Nanobody replacements against a NERD domain-containing protein

The target is a NERD domain-containing protein from Heimdallarchaeum, or possibly one domain of it: MEIDKVSKFILNRLKNGLTNESNLLHELNKAKLNTILMKSNMSIERFYSDVIFTEKERGSLLCNLLFHCSNPDLVLNNINWKDFEIIVSSAFDYSGYSTLHNYRIKTENKSNIEIDVIAFKFPFLFLIDCKYHKKSPPSYYSKAAVLQKKRLDYLIEVFPEIYSDLITRLGLPVRNVVKLIALVVSWKNVPIKISDGVPIVPLFKLSSFLKEIDEFEDEIYKFSFSISYSTSAIS

The starting nanobody, numbered sequentially rather than by an antibody scheme: DVQLQASGGGSVQAGGSLRLSCVASQNILIFRFMGWYRQVPGSQRERVALIQGGSTSYAGSVEGRFTISRDNAKNSIYLQMNNLKPEDSAVYYCRAKGRGDYWGQGTQVTVSS

Modelled complex:
Amino acid sequence: MEIDKVSKFILNRLKNGLTNESNLLHELNKAKLNTILMKSNMSIERFYSDVIFTEKERGSLLCNLLFHCSNPDLVLNNINWKDFEIIVSSAFDYSGYSTLHNYRIKTENKSNIEIDVIAFKFPFLFLIDCKYHKKSPPSYYSKAAVLQKKRLDYLIEVFPEIYSDLITRLGLPVRNVVKLIALVVSWKNVPIKISDGVPIVPLFKLSSFLKEIDEFEDEIYKFSFSISYSTSAIS
Amino acid sequence: DVQLQASGGGSVQAGGSLRLSCVASQNILIFRFMGWYRQVPGSQRERVALIQGGSTSYAGSVEGRFTISRDNAKNSIYLQMNNLKPEDSAVYYCRAKGRGDYWGQGTQVTVSS
């Protein structure tokens, strides 16, 4: 099965920085193209320009392409792991989250721990591991959940050292309770699983998972963190 | 070397309260954090609550029911445990981490239904 023409047209634009408007325009489903552009907050004029898209624009286009194309598996074969991370970041952004990708935990003791995507919408701070491999044994995701839980555990221990950075870059509150959750987002469209308290959520079910997170609350490992810059009852 | 002495465990009916204490042999201000962990036989030790400078944090399963606090003059931390559930039954360990990583001997908490 071949990749559809609208998908190929968008992927070529992202690859080459320019679009070819020749004979392909007569064969394109223009309504489908316009829908994807509208959902991505991209004007037709900007899409047809010769500008290099920002990472956010690229992620937005790819995310909406995957949700509206005829065969998303064929589209996924034309992207890499870096693209998958910005797609996941955009999916969180569409759910109202502030995001950072490739977040390196910086402490006084230096750390080599990096989080693929970190996403915040009060009261939730998600640490997301992105798994884009098409063929994976069943243990692949449970191992990813274990590793992501370990990254969460490290972040919990150093959270006061990085909190001011997260306020600035993600908009965390100066005073309030924030709930820290480890998450694995998969390419493979399988049922949502909770492994050792860590949700494993396919990209295509991410929006519904986030809307209905209270239905999973008792199964999810989470850690609530309270910070106060004024006098507090903590003693 | 730092020694941590945990106490205050015991048996209580569901809905009851207990207060755990952990006394350090040294000034607790030298630690990056102190906290309470718990372990049920056959399971890994789990984080319950931390106190880190002026910040506190809690596992979701105990939030709103447990309160960690500190008394610098007594070199002690405490865990006030309210509305206890059978699921809270475990050996509770205090921990202090700074240059070293120190653990107390544990104190048993048993909550009957």
């Amino acid at each position: 099965m071949e990749i559809d023409k609208v998908s190929k047209f968008i992927l070529n634009r992202l690859k080459n920085g320019l679009t070819n408007e020749s004979n392909l325009l007569h064969e394109l489903n223009k309504a489908k193209l316009n829908t994807i552009l509208m959902k991505s907050n991209m004007s037709i004029e900007r899409f047809y320009s010769d500008v290099i898209f920002t990472e956010k624009e690229r992620g937005s286009l790819l995310c909406n392409l995957l949700f509206h194309c005829s065969n998303p598996d064929l589209v996924l074969n034309n992207i890499n792991w870096k693209d998958f991370e910005i797609i996941v970041s955009s999916a969180f952004d569409y759910s109202g989250y502030s995001t950072l990708h490739n977040y390196r935990i910086k402490t006084e003791n230096k750390s080599n721990i990096e989080i693929d995507v970190i996403a915040f919408k009060f009261p939730f701070l998600f640490l997301i591991d992105c798994k884009y491999h098409k063929k994976s044994p069943p243990s692949y995701y449970s191992k990813a959940a274990v590793l992501q839980k370990k990254r969460l555990d490290y972040l919990i221990e150093v959270f006061p050292e990085i909190y001011s950075d997260l306020i600035t870059r993600l908009g965390l509150p100066v005073r309030n309770v924030v709930k820290l959750i480890a998450l694995v987002v998969s390419w493979k469209n399988v049922p949502i699983k909770i492994s050792d308290g860590v949700p494993i959520v396919p990209l295509f079910k991410l929006s519904s998972f986030l809307k209905e997170i209270d239905e999973f609350e008792d199964e999810i490992y989470k850690f609530s963190f309270s910070i106060s810059y004024s006098t507090s009852a903590i003693s | 070397d730092v020694q941590l002495q945990a106490s205050g465990g015991g048996s209580v009916q569901a809905g009851g309260s207990l207060r755990l204490s952990c006394v350090a042999s040294q000034n607790i201000l030298i630690f990056r954090f102190m906290g309470w962990y718990r372990q049920v036989p056959g399971s890994q030790r789990e984080r319950v609550a931390l106190i880190q400078g002026g910040s506190t944090s809690y596992a979701g399963s105990v939030e709103g029911r447990f309160t960690i606090s500190r008394d610098n003059a007594k070199n002690s931390i405490y865990l006030q445990m309210n509305n206890l559930k059978p699921e809270d039954s475990a050996v509770y360990y205090c921990r202090a981490k700074g240059r070293g990583d120190y653990w107390g001997q544990g104190t048993q908490v048993t909550v009957s239904s």

All structures and binding outcomes here are computed predictions, not measurements.

True or false: Q52K+G54M is predicted to bind about as well as the starting design? False; it binds far worse in the model. In the binder's CDR2, Q52 hydrogen-bonds to the backbone of target E157 and rests against target P160, while G54 grazes target S232. The variant has no reliable placement, so neither replacement can be singled out.

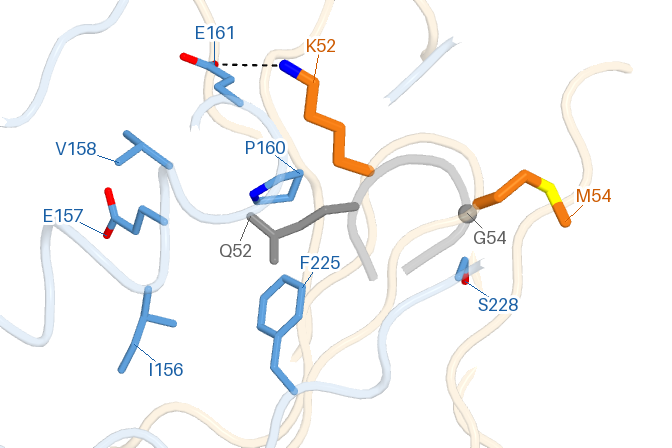
Q52K+G54M near target E157 and P160, with old side chains gray, new ones orange and target residues blue. The close-ups each come from a single predicted structure, whose polar contacts are dashed; the text counts only contacts that most of the models share.

With G54Y+K97R, is the binder predicted to become less sticky? No, about equally sticky. Binder Y54 gains a backbone hydrogen bond with target S228, while CDR3 position 97 loses its salt bridge to target E157 despite staying positive. Gain and loss may cancel. The start remains the running best.

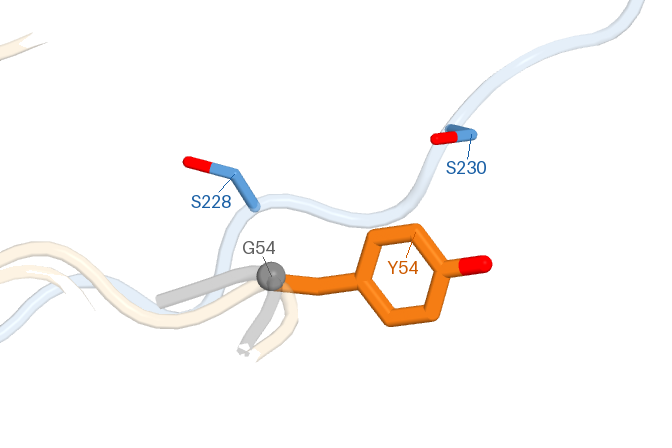
G54Y beside target S228 and S230.

Is the predicted binding of F33H+K97Y stronger or weaker? Weaker. The binder's F33, in CDR1, lies against target E157, and its K97 pairs with that residue's charge. A more polar ring and a lost positive charge may serve E157 less well, though the variant's placement is too uncertain to tell.

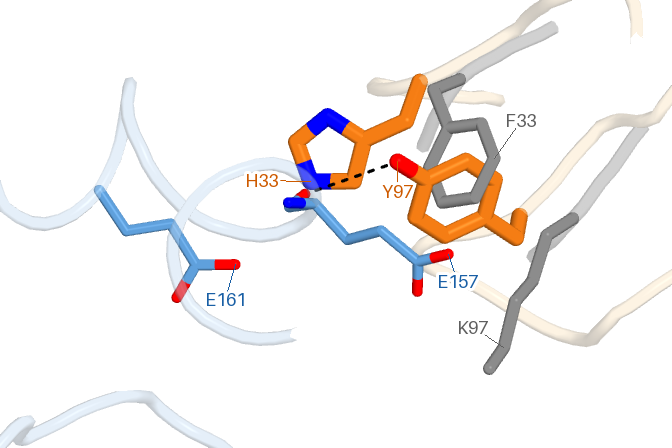
F33H+K97Y near target E157 and E161.

Is F33W+L50V+T56I+Y58F likely to strengthen binding? No, it probably weakens it greatly. Binder F33 and L50 touch target E157 and F223, while binder T56 and Y58 form backbone hydrogen bonds with target strand residues S226 and S224. Such bonds need no particular side chain, yet no dependable pose emerges, and the cause is unclear.

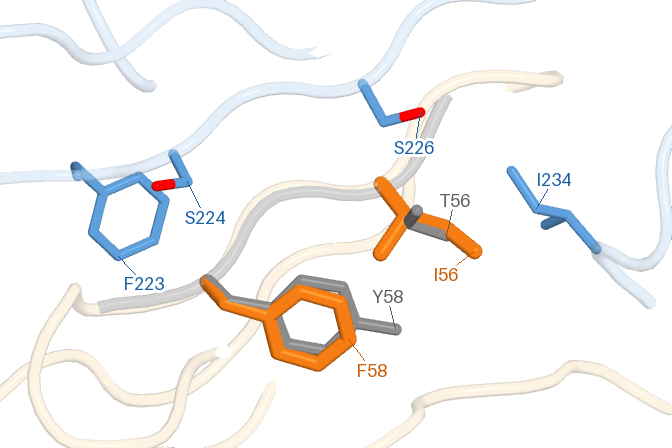
T56I+Y58F beside target S224 and S226, overlaid on the earlier pose.

Should R32N+S55K bind about as well as the running best? No, it is predicted to bind much worse. Binder R32 only brushes target N109 and E161, and binder S55 sits against target F225. A long, charged lysine may suit that aromatic neighbor poorly, but the model cannot place the variant with confidence.

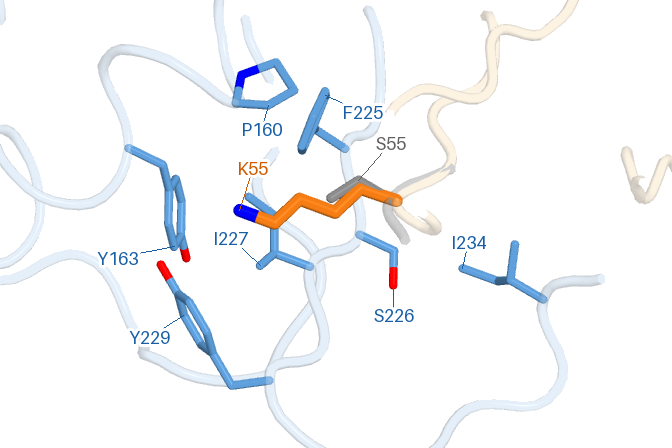
S55K near target Y163 and F225, overlaid on the earlier pose.

Does G54M+A59F make the binder less sticky in the model? Yes, far less. Binder G54 hardly reaches the target, while A59 lies against target F223. No settled pose results. Both variants carrying M54 have fared badly, but phenylalanine could also crowd position 59.

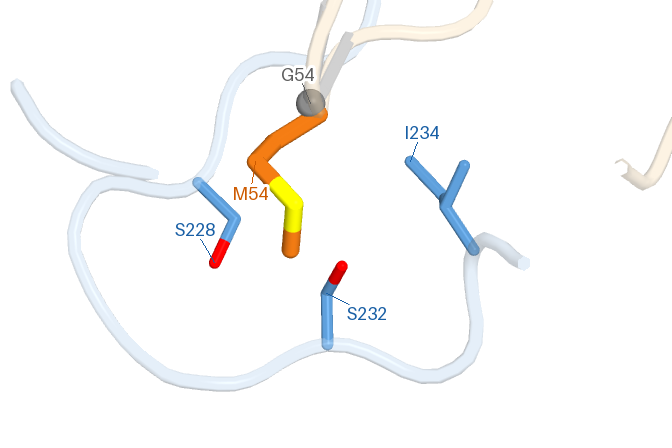
G54M near target S228 and S232, overlaid on the earlier pose.

Stronger or weaker: which describes the predicted binding of S57F+Y58E? Weaker. Binder S57 touches target F223 and F225, plausible company for a ring, while Y58E puts a charge where the binder's backbone pairs with target S224. Without a trustworthy pose, their effects cannot be separated.

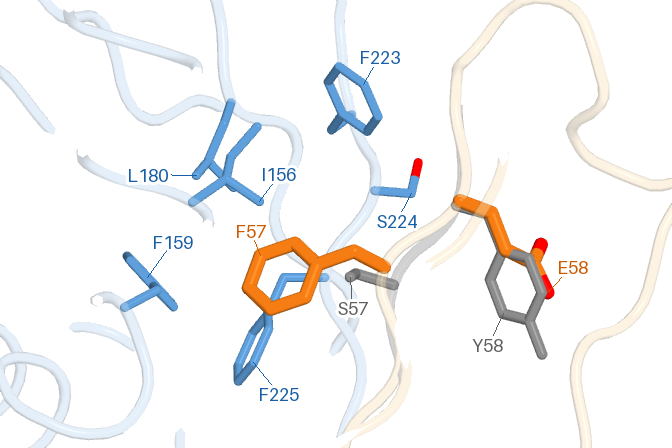
S57F+Y58E near target F223, S224 and F225.

Is L50V+T56V+Y58L+K97R likely to improve binding? No, it probably weakens it sharply, and its placement is uncertain. The replacements shorten the binder side chain touching target F223 and alter both residues paired with target S224 and S226. K97R appeared in a neutral variant, so suspicion leans toward the CDR2 changes.

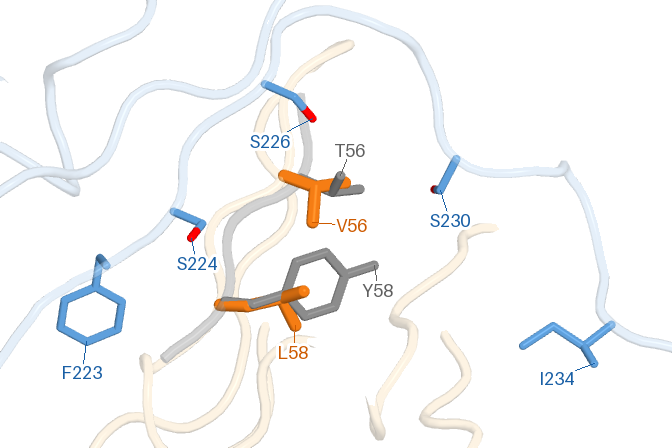
T56V+Y58L beside target S224 and S226.

True or false: R32H+S57W should roughly match the running best? False; predicted binding is far worse, with no reliable pose. The binder gives up a positive charge near target E161 and puts the largest side chain where serine meets target F223 and F225. Either could be costly.

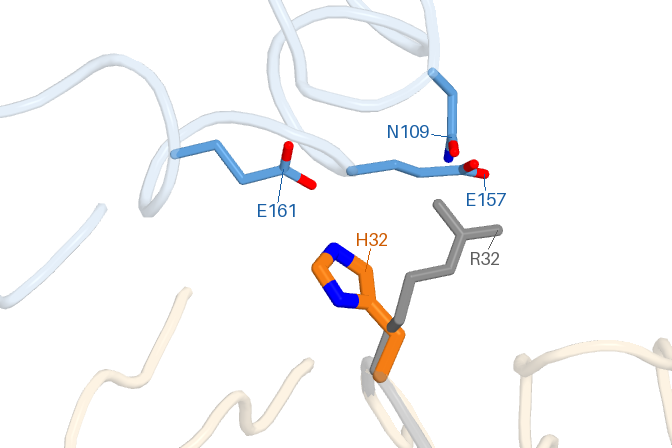
R32H near target N109 and E161, overlaid on the earlier pose.

With Q52W+A59W, is the binder expected to lose stickiness? Yes, a great deal. Tryptophans replace the binder's hydrogen-bonding glutamine at target E157 and its small alanine at target F223. Crowding is plausible, though the model offers no firm arrangement to confirm it.

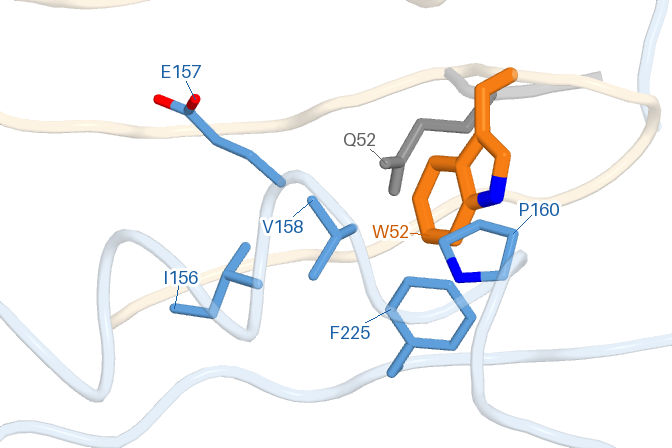
Q52W near target E157 and P160, overlaid on the earlier pose.

Is Q52Y+G54E predicted to bind more strongly or more weakly? More strongly, and it becomes the running best. Binder Y52 hydrogen-bonds to the backbone of target I156 instead of E157, keeps P160 and adds F225, suggesting that its ring and hydroxyl both find use. Binder E54 only skims target S228. Elsewhere, binder R32 gains a salt bridge to target E161 as K97 loses its bridge to E157. The credit belongs to the pair.

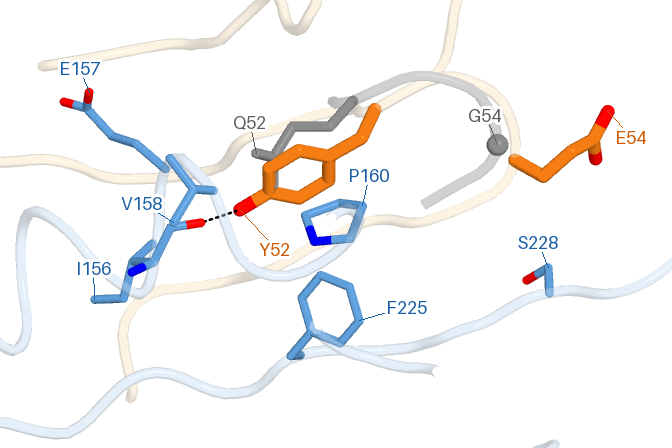
Q52Y+G54E near target I156, P160, F225 and S228.

Is S57N+K97M likely to strengthen binding? No, it probably falls far below the new running best, and no pose is dependable. Binder K97 now scarcely reaches target E157, so the trouble may be asparagine's polar amide at position 57, facing target F223 and F225.

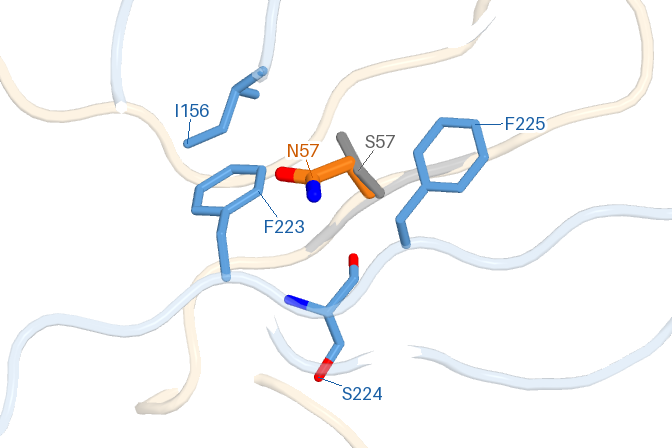
S57N near target F223 and F225, overlaid on the earlier pose.

Should R32K+E54V+T56I+S57D bind about as well as the running best? No, far worse by prediction. Binder R32 bridges target E108 and E161, which lysine may not manage, and D57 brings a charge to the target's phenylalanines. Binder positions 54 and 56, by target S228 and S226, turn hydrophobic. With the placement unresolved, these remain possible causes only.

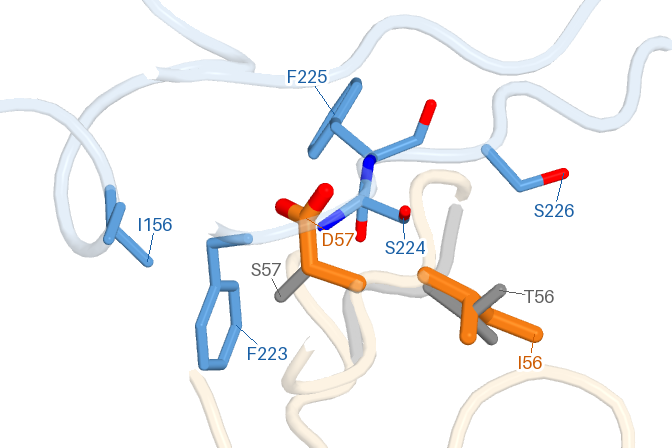
T56I+S57D near target F223, F225 and S226, overlaid on the earlier pose.

Does T56Q+A59L leave the binder less sticky in the model? No, stickier, and both replacements join the running best. Binder Q56 keeps the backbone bond to target S226, while L59 reaches target Y221 as well as F223. Binder L50 also gains contact with target E157. Leucine may fill space that alanine leaves empty without an aromatic's bulk, though it is not tested alone.

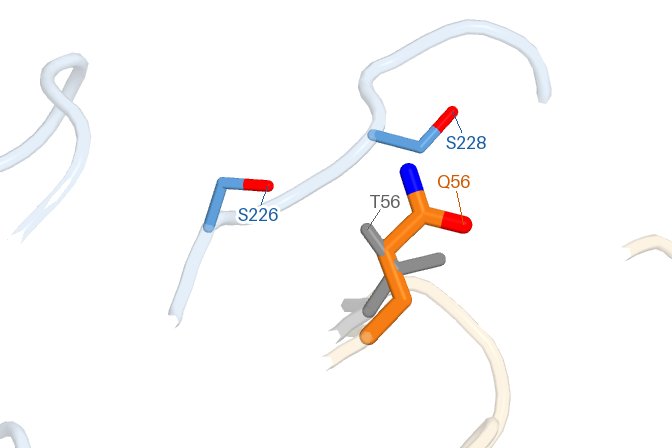
T56Q beside target S226 and S228.

Stronger or weaker: what is predicted for Y52N+G53D+S55A+S57F? Stronger, making it the running best. Binder F57 touches target I156, F159 and F225, where serine by now meets only F225, and binder A55 moves from F225 to F159. Binder N52 retains only target P160, and D53, formerly out of steady contact, grazes target S228. Binder E54 settles against target P160 and Y163, and L50 trades target E157 for I156.

Broader hydrophobic contact may outweigh the lost hydrogen bonds from binder positions 52 and 56 and the lost packing of R47 against target D153. S57F fared worse alongside Y58E, so its surroundings appear to matter.

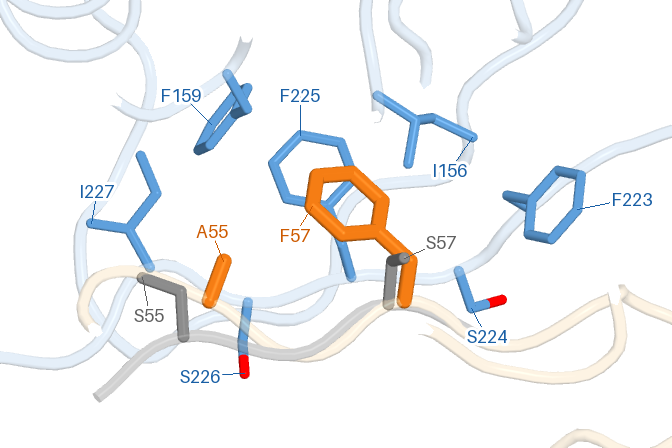
S55A+S57F near target I156, F159 and F225.

Is F33W+Q56R likely to improve binding? No, it probably weakens it greatly. The binder shifts: W33 meets target P160 instead of E157, and position 56, previously in light contact, gains a backbone bond with target S228. Framework residue R47 loses its salt bridges to target D153 and E157, which may cost more than the new contacts return.

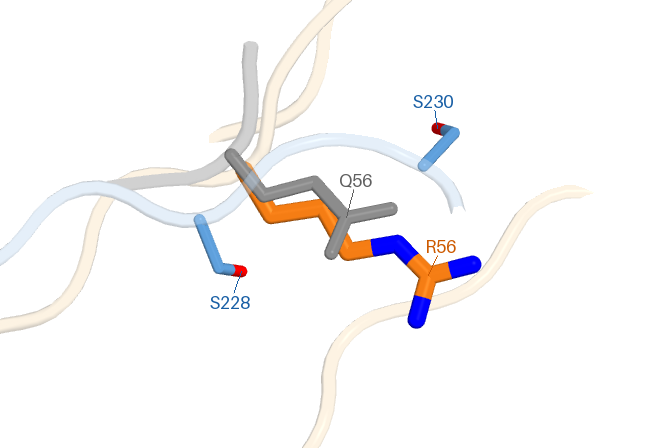
Q56R near target S228 and S230, with the old binder overlaid on the new pose.

True or false: L50G+N52T+A55V+Y58H is predicted to bind about as well as the running best? True, so it is not carried forward. Binder G50 loses target I156, which binder F33 picks up, while V55 adds target F225 to F159. Binder T52 keeps target P160, and H58 keeps the backbone bond to target S224. Binder R47 trades its salt bridge with target D153 for a backbone hydrogen bond, and E54 loses target P160 and S228. These changes seem to balance.

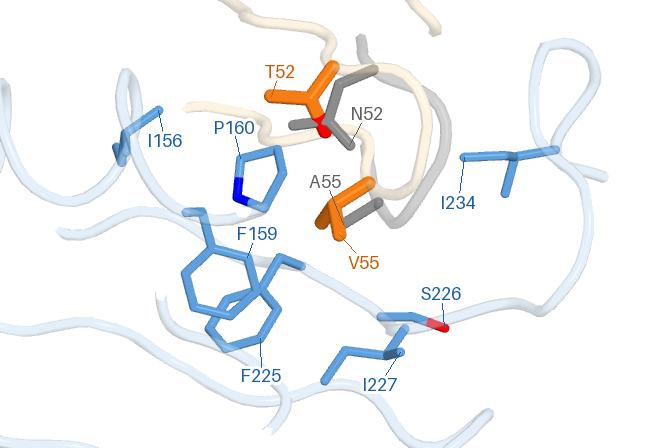
N52T+A55V near target F159, P160 and F225.

The best design overall is Q52N+G53D+G54E+S55A+T56Q+S57F+A59L, predicted to bind far better than the start, with a confidently modelled interface: DVQLQASGGGSVQAGGSLRLSCVASQNILIFRFMGWYRQVPGSQRERVALINDEAQFYLGSVEGRFTISRDNAKNSIYLQMNNLKPEDSAVYYCRAKGRGDYWGQGTQVTVSS

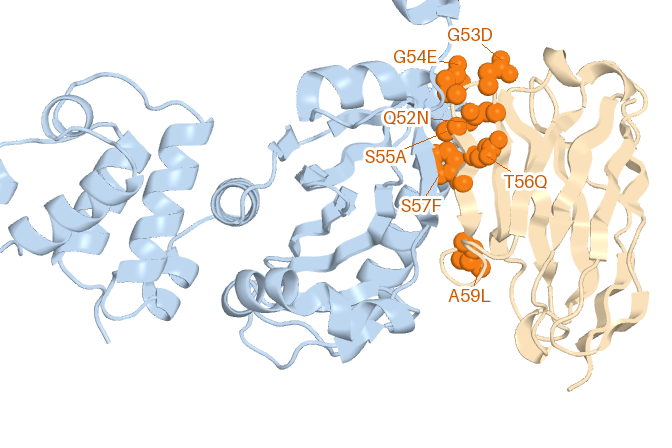
The final complex, target pale blue and binder pale orange, with side chains that differ from the start as orange spheres.

What does this target want from a binder? The predictions favor hydrophobic CDR2 side chains over target I156, F159, Y221, F223 and F225: phenylalanine at 57, leucine at 59 and alanine or valine at 55. They favor backbone pairing of binder 58, 60 and 54 with target S224, K222 and S228. The favored design also keeps arginines facing the target's acids, R47 at D153 and E157, R95 at E157 and R32 at E108, with F33 resting against E157. Binder positions 50 and 52 look more forgiving, and the K97 salt bridge seems dispensable.

The predictions argue against replacing binder R32 or F33, and against methionine at 54, lysine at 55, isoleucine or valine at 56, asparagine, aspartate or tryptophan at 57, and aromatics at 59. Each of these comes only in combination with other replacements, so each warning is tentative.